Engineer: The surface this nanobody covers on its target, a DUF1508 domain-containing protein, is a patch of strands bordered by loops and helices.

The target sequence is: MLKSYYFIHTKDDQGQYVVHTEDCAFLGDAASRKLIGLHMSGESAIDEAKQMTNETDFNGCFYCAYSSHKK

The starting binder is: QVQLVETGGGLVQPGGSLRLSCTASGFTVSDYNMYWVRQAPGKGLEWLSGIEADHDDISYARSVKGRFTISRDNAKNTLYLQMNSLQPDDTAVYFCVKAVIDYYTGTTTYYWGQGTQVTVSS

Backbone model:
């Protein structure tokens, strides 16, 4: 489904940037997040986030991007 | 009623420039998250850039960063995309998009313009 995705630009306690949809309860405020754009999946959003940042430590939110959530 | 009309598309040679315009009616552009999205022939939708109403934050997809510039003119209620260093891979229909959160359902509704064709060909 096409949705706007964001990542939190501070790593979580496992060293990962967490990717959320715009309507996620855990998204945080505007100062803590960066828009990744409009994507059909969390996987597509993670791919773009990696390219935007040259970082690799991205993970999908367990609640709003579960299909891309990895341990 | 909400309306988005894109203009400024056309045929351009590789290395050339175009400026796309998106004139909005029925709402104030600066009050909403606004995106540019394109669709190349036979391909899926590709988000290019957005300007967010909150804090006026601007973001670009890696594929266009440094070549494309999003802006808006609030007096004309118009969103722009300046496209420089165009290449054949930039050939697509370009859409202006308004994003609106529906707080009753928790989903986002996207309002799309008709699109404007950009063709980059030698």
């Amino acid at each position: 489904m096409l949705k706007s995705y964001y990542f939190i630009h501070t790593k979580d306690d496992q060293g990962q940037y967490v990717v959320h949809t715009e309507d996620c309860a855990f998204l945080g405020d505007a100062a803590s997040r960066k828009l990744i754009g409009l994507h059909m999946s969390g996987e597509s959003a993670i791919d773009e986030a990696k390219q935007m940042t040259n970082e690799t430590d991205f993970n999908g939110c367990f609640y709003c991007a579960y299909s891309s959530h990895k341990k | 009623q909400v309306q988005l009309v894109e203009t400024g598309g056309g045929l351009v040679q590789p290395g050339g420039s175009l400026r796309l315009s998106c004139t909005a009616s029925g709402f104030t552009v600066s009050d909403y998250n606004m995106y540019w999205v394109r669709q190349a022939p036979g391909k899926g939708l590709e988000w290019l850039s957005g300007i967010e109403a909150d804090h006026d934050d601007i973001s670009y997809a890696r594929s266009v960063k440094g070549r494309f510039t999003i802006s808006r003119d609030n007096a004309k209620n118009t969103l722009y995309l300046q496209m420089n260093s165009l290449q054949p891979d930039d050939t697509a229909v370009y859409f202006c998009v308004k994003a609106v959160i529906d707080y009753y359902t928790g989903t986002t509704t996207y309002y799309w313009g008709q699109g404007t064709q950009v063709t980059v060909s030698s």

Numbering runs sequentially along each chain, with no antibody scheme. How do the two meet?

Analyst: Binder W47 lies across target L35 through L38, while binder Y35 and Y110 hydrogen-bond to target S4. Every structure and outcome here is a computed estimate, plausible but unmeasured.

Engineer: Binder G106, in CDR3, grazes target D23. What does G106E do?

Analyst: Predicted binding is about the same, so the start remains the running best. The glutamate also just grazes D23, probably too peripheral to matter, and binder Y110 gains a hydrogen bond to target E22.

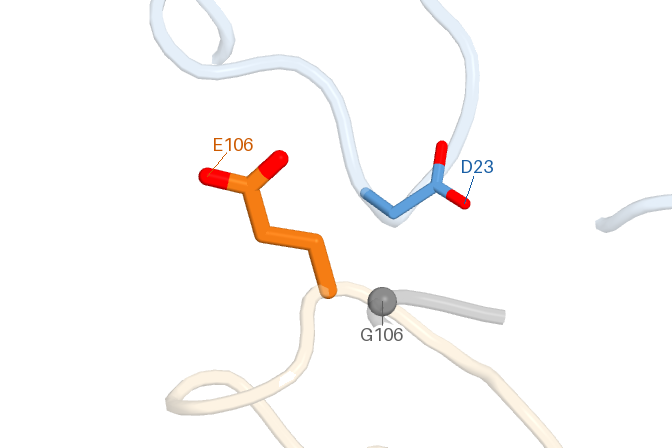
G106E beside target D23, with the old residue gray, the new one orange and target residues blue. Dashes in these pictures mark polar contacts in a single prediction; only those that persist from model to model count as bonds in the text.

Engineer: And Y35R/S59D? Y35 bonds to target S4 and rests on L38, and S59 leans on target L35.

Analyst: This mutant is predicted to bind far worse, with no reliable pose. Putting charges against leucines is a likely cost, though neither mutation can be singled out.

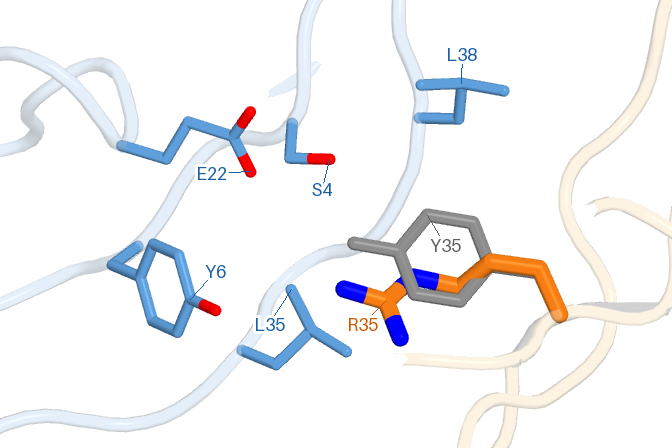
Y35R with target S4, Y6, E22, L35 and L38.

Engineer: In CDR2, D54 contacts target A30 and H55 brushes it. What about D54E/H55N?

Analyst: The pair is predicted to bind better and becomes the running best. Both A30 contacts persist, E54 forms a salt bridge with target R33, and binder D57 gains one with target K34. The longer acid may reach this basic stretch more easily.

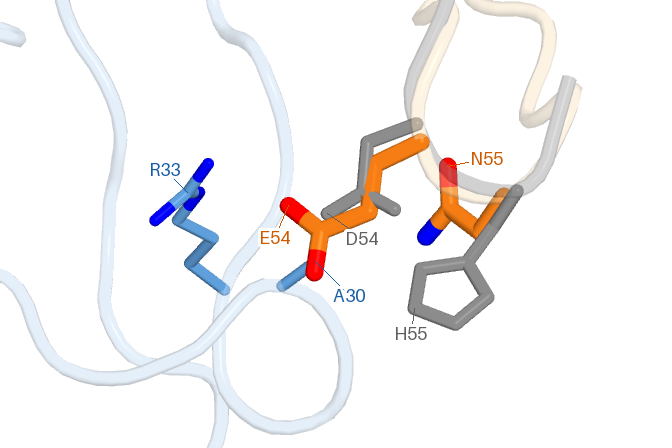
D54E/H55N with target A30 and R33.

Engineer: Take T108I/Y110R. Both old residues hydrogen-bond to target E22, and Y110 also bonds to target S4 and touches K3 and L38.

Analyst: Binding is predicted to be far worse, and no dependable complex emerges. Losing both hydroxyls and the aromatic ring plausibly dismantles that network.

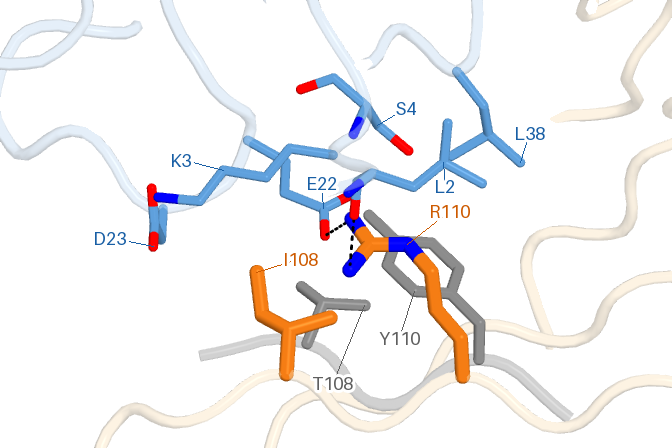
T108I/Y110R with target S4, E22 and L38.

Engineer: I101 has no consistent target contact in the running best. How does I101F fare?

Analyst: It is predicted to bind better and is carried forward. The contacts don't explain why: F101 finds no steady partner either, and binder E54 loses its bridge to target R33.

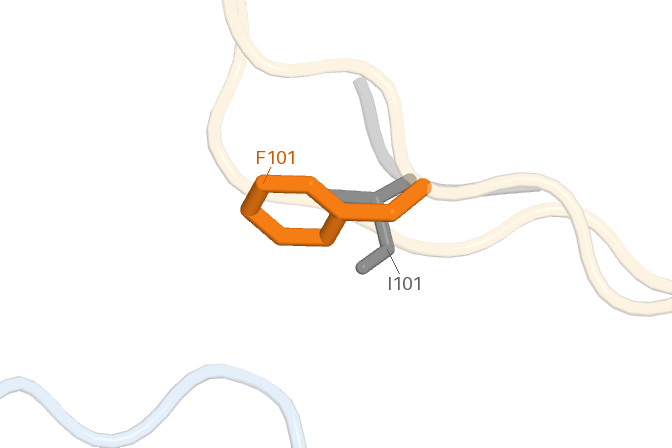
I101F in the binder's CDR3.

Engineer: What of S59W/G106R? S59 now hydrogen-bonds to target K34, and G106 still skims target D23.

Analyst: The prediction is far worse binding, with the binder's placement uncertain. Tryptophan may be too bulky beside the target strand.

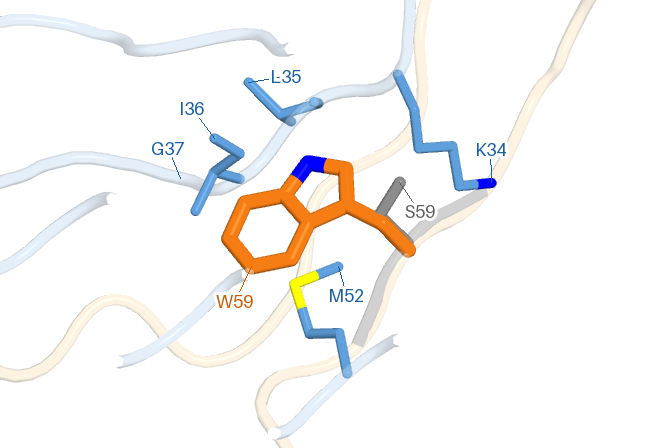
S59W with target K34, L35, I36, G37 and M52.

Engineer: N33S/S59G changes that same serine, plus an asparagine lightly touching target Y6. What happens?

Analyst: This mutant is also predicted to bind far worse and lacks a trustworthy pose. Glycine removes the hydroxyl and may loosen the backbone, but N33S could contribute.

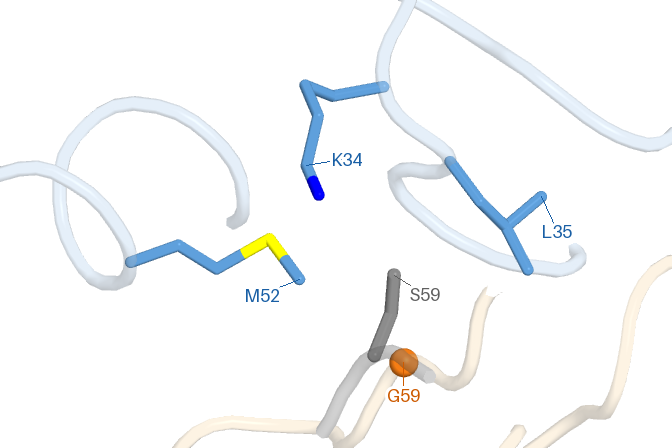
S59G with target K34, L35 and M52.

Engineer: Consider E52L/G106Y. E52 hydrogen-bonds to target Y6 and lies against Y6 and L35, while G106 hardly reaches target D23.

Analyst: Predicted binding is better, making this the running best. L52 contacts target L35, and Y106 only brushes D23. Binder E54 regains its bridge, binder F101 meets target D23, and binder S59 switches its bond from target K34 to the L35 backbone. Leucine probably suits this greasy spot better than a charge, though its effect isn't isolated.

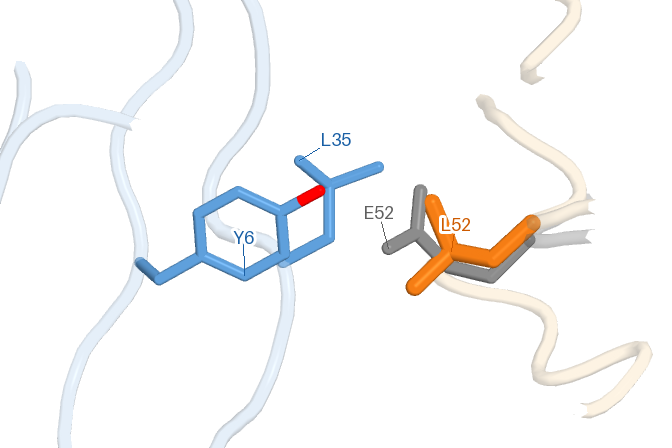
E52L with target Y6 and L35.

Engineer: And L52F/Y110R? L52 sits on target L35, and Y110 bonds to target S4 and covers L38.

Analyst: It is predicted to bind far worse, without a settled pose. Both mutants containing Y110R fare alike, which suggests the tyrosine matters, but each carries another mutation.

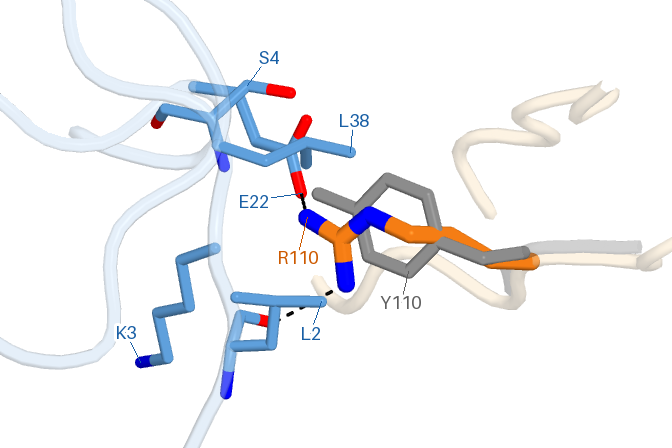
Y110R with target L2, K3, S4, E22 and L38.

Engineer: V100 has no stable target contact, and Y106 grazes target D23. What comes of V100A/Y106R?

Analyst: Better binding is predicted, so both mutations stay. A100 still has no steady partner, while R106 hydrogen-bonds to the backbone of target D23. A long, positive side chain plausibly suits this acidic loop, although V100A may help indirectly.

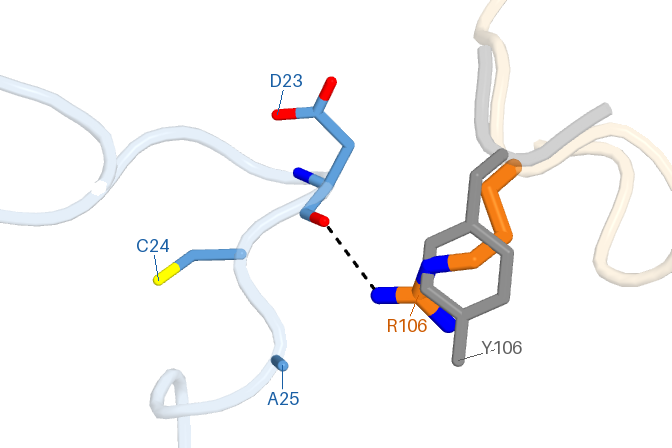
Y106R with target D23, C24 and A25.

Engineer: E54 touches target A30 and pairs with R33. What about E54R alone?

Analyst: That mutant is predicted to bind far worse. R54 loses both contacts, probably repelled by target R33. New contacts from binder N33 to target Y6 and binder W47 to target M52 don't compensate.

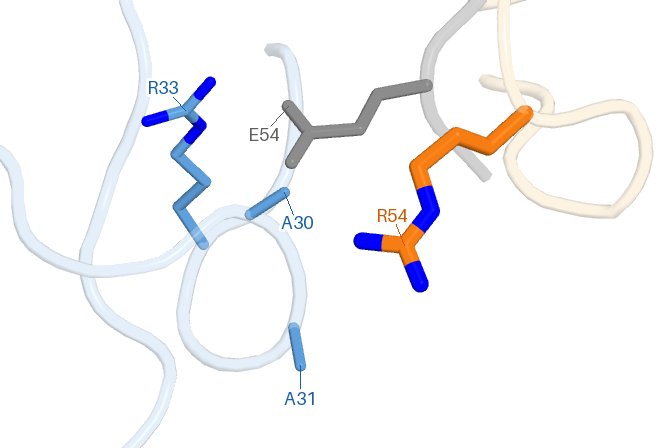
E54R with target A30, A31 and R33.

Engineer: How about Y35T/G50L? Y35 bonds to target S4 and lies against L35 and L38, and G50 just reaches target L35.

Analyst: Predicted binding is far worse, and no clear pose results. Threonine is probably too short to replace the ring, and leucine may crowd the space glycine leaves.

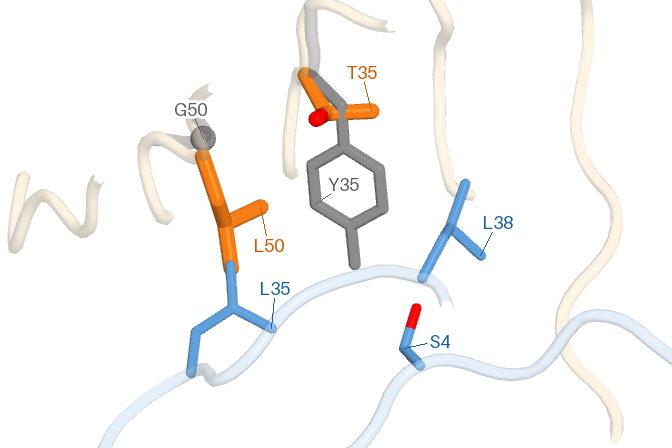
Y35T/G50L with target S4, L35 and L38.

Engineer: E54I/T108N replaces the partner of target A30 and R33, and the threonine bonded to target E22. How does it compare?

Analyst: It is predicted to bind worse than the running best. I54 keeps the A30 contact without the salt bridge, while N108 retains E22 and adds a backbone hydrogen bond to it. The missing charge seems the likelier cause.

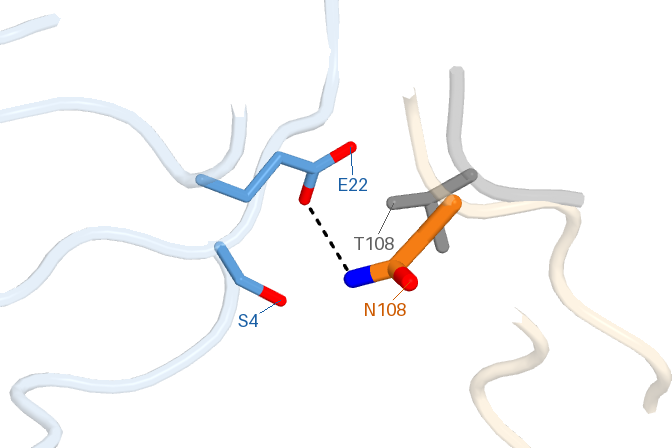
T108N with target S4 and E22.

Engineer: And Y35F/E54A, at the residues that bond to target S4 and R33?

Analyst: Far worse binding is predicted. F35 still rests on both target leucines but cannot bond to S4, A54 merely grazes target A30, and binder I58 loses its backbone bond to target K34. The polar losses probably add up.

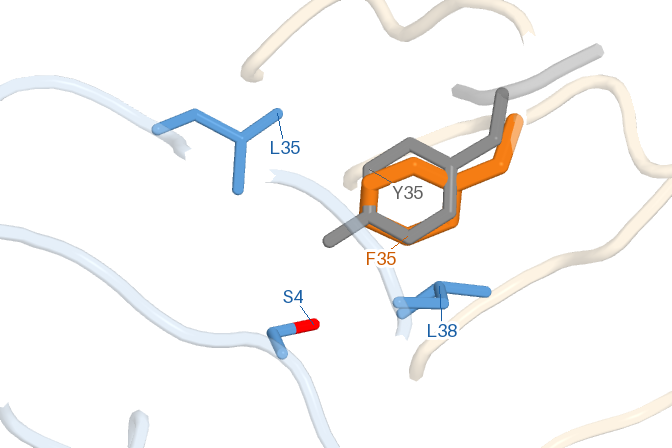
Y35F with target S4, L35 and L38.

Engineer: Y35I/D57E alters that tyrosine beside target S4 and the aspartate paired with target K34. What follows?

Analyst: The mutant is predicted to bind far worse, with no credible arrangement. D57E preserves the charge, so suspicion falls on losing the tyrosine, though the longer acid may also fit poorly.

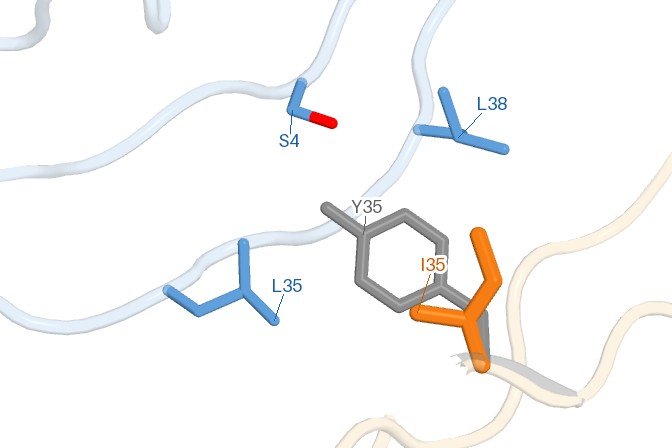
Y35I with target S4, L35 and L38.

Engineer: What does Y32H/E54D do? Y32 has no regular target contact, and E54 meets target A30 and R33.

Analyst: Binding is predicted to be worse. H32 finds no steady partner, and D54 keeps the salt bridge but loses A30. That hints that length matters alongside charge, although Y32H could share the cost.

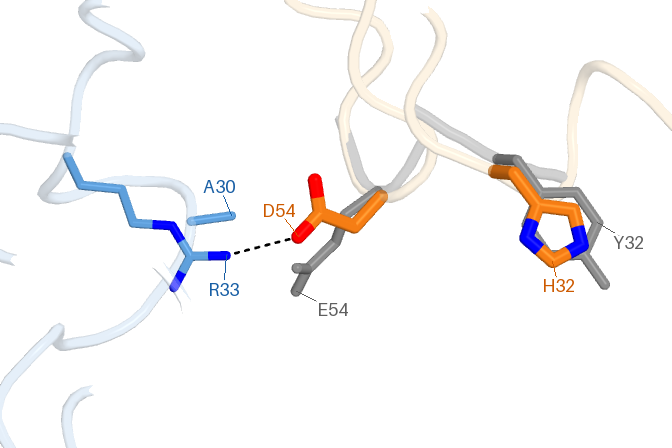
Y32H/E54D with target A30 and R33.

Engineer: And Y35R/I58W? Y35 engages target S4, L35 and L38, and the I58 backbone bonds to target K34.

Analyst: It is predicted to bind far worse, leaving the pose unresolved. Arginine probably suits those leucines poorly, and tryptophan could disturb the neighbouring backbone.

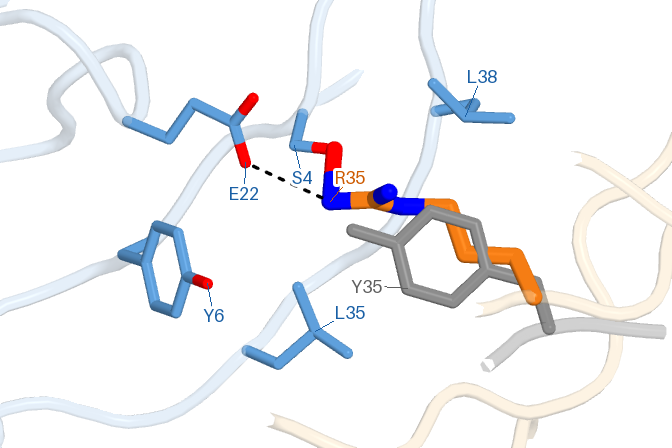
Y35R with target S4, Y6, E22, L35 and L38.

Engineer: Which design comes out best overall?

Analyst: The one carrying E52L/D54E/H55N/V100A/I101F/G106R, which has a confidently modelled interface and is predicted to bind far better than the start.

Its sequence is: QVQLVETGGGLVQPGGSLRLSCTASGFTVSDYNMYWVRQAPGKGLEWLSGILAENDDISYARSVKGRFTISRDNAKNTLYLQMNSLQPDDTAVYFCVKAAFDYYTRTTTYYWGQGTQVTVSS

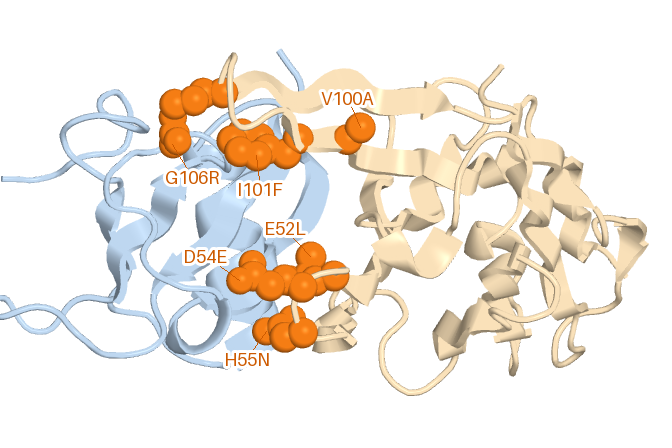
The final complex, with the target pale blue, the binder pale orange and side chains that differ from the start as orange spheres.

Engineer: What does this target want from a binder?

Analyst: The predictions favor a hydrophobic centre with well-placed hydroxyls: binder W47 and L52 over target L35, and binder tyrosines 35 and 110 touching target L38 while bonding to S4. Around it they favor complementary charges, with binder E54 and D57 facing target R33 and K34, and binder R106, alongside F101 and T108, at the target's acidic E22 and D23 loop.

They argue against a positive charge at binder position 54, and less directly against shortening or neutralizing that glutamate. They also favor keeping both tyrosines and the small serine at binder position 59, though that evidence comes entirely from paired mutations.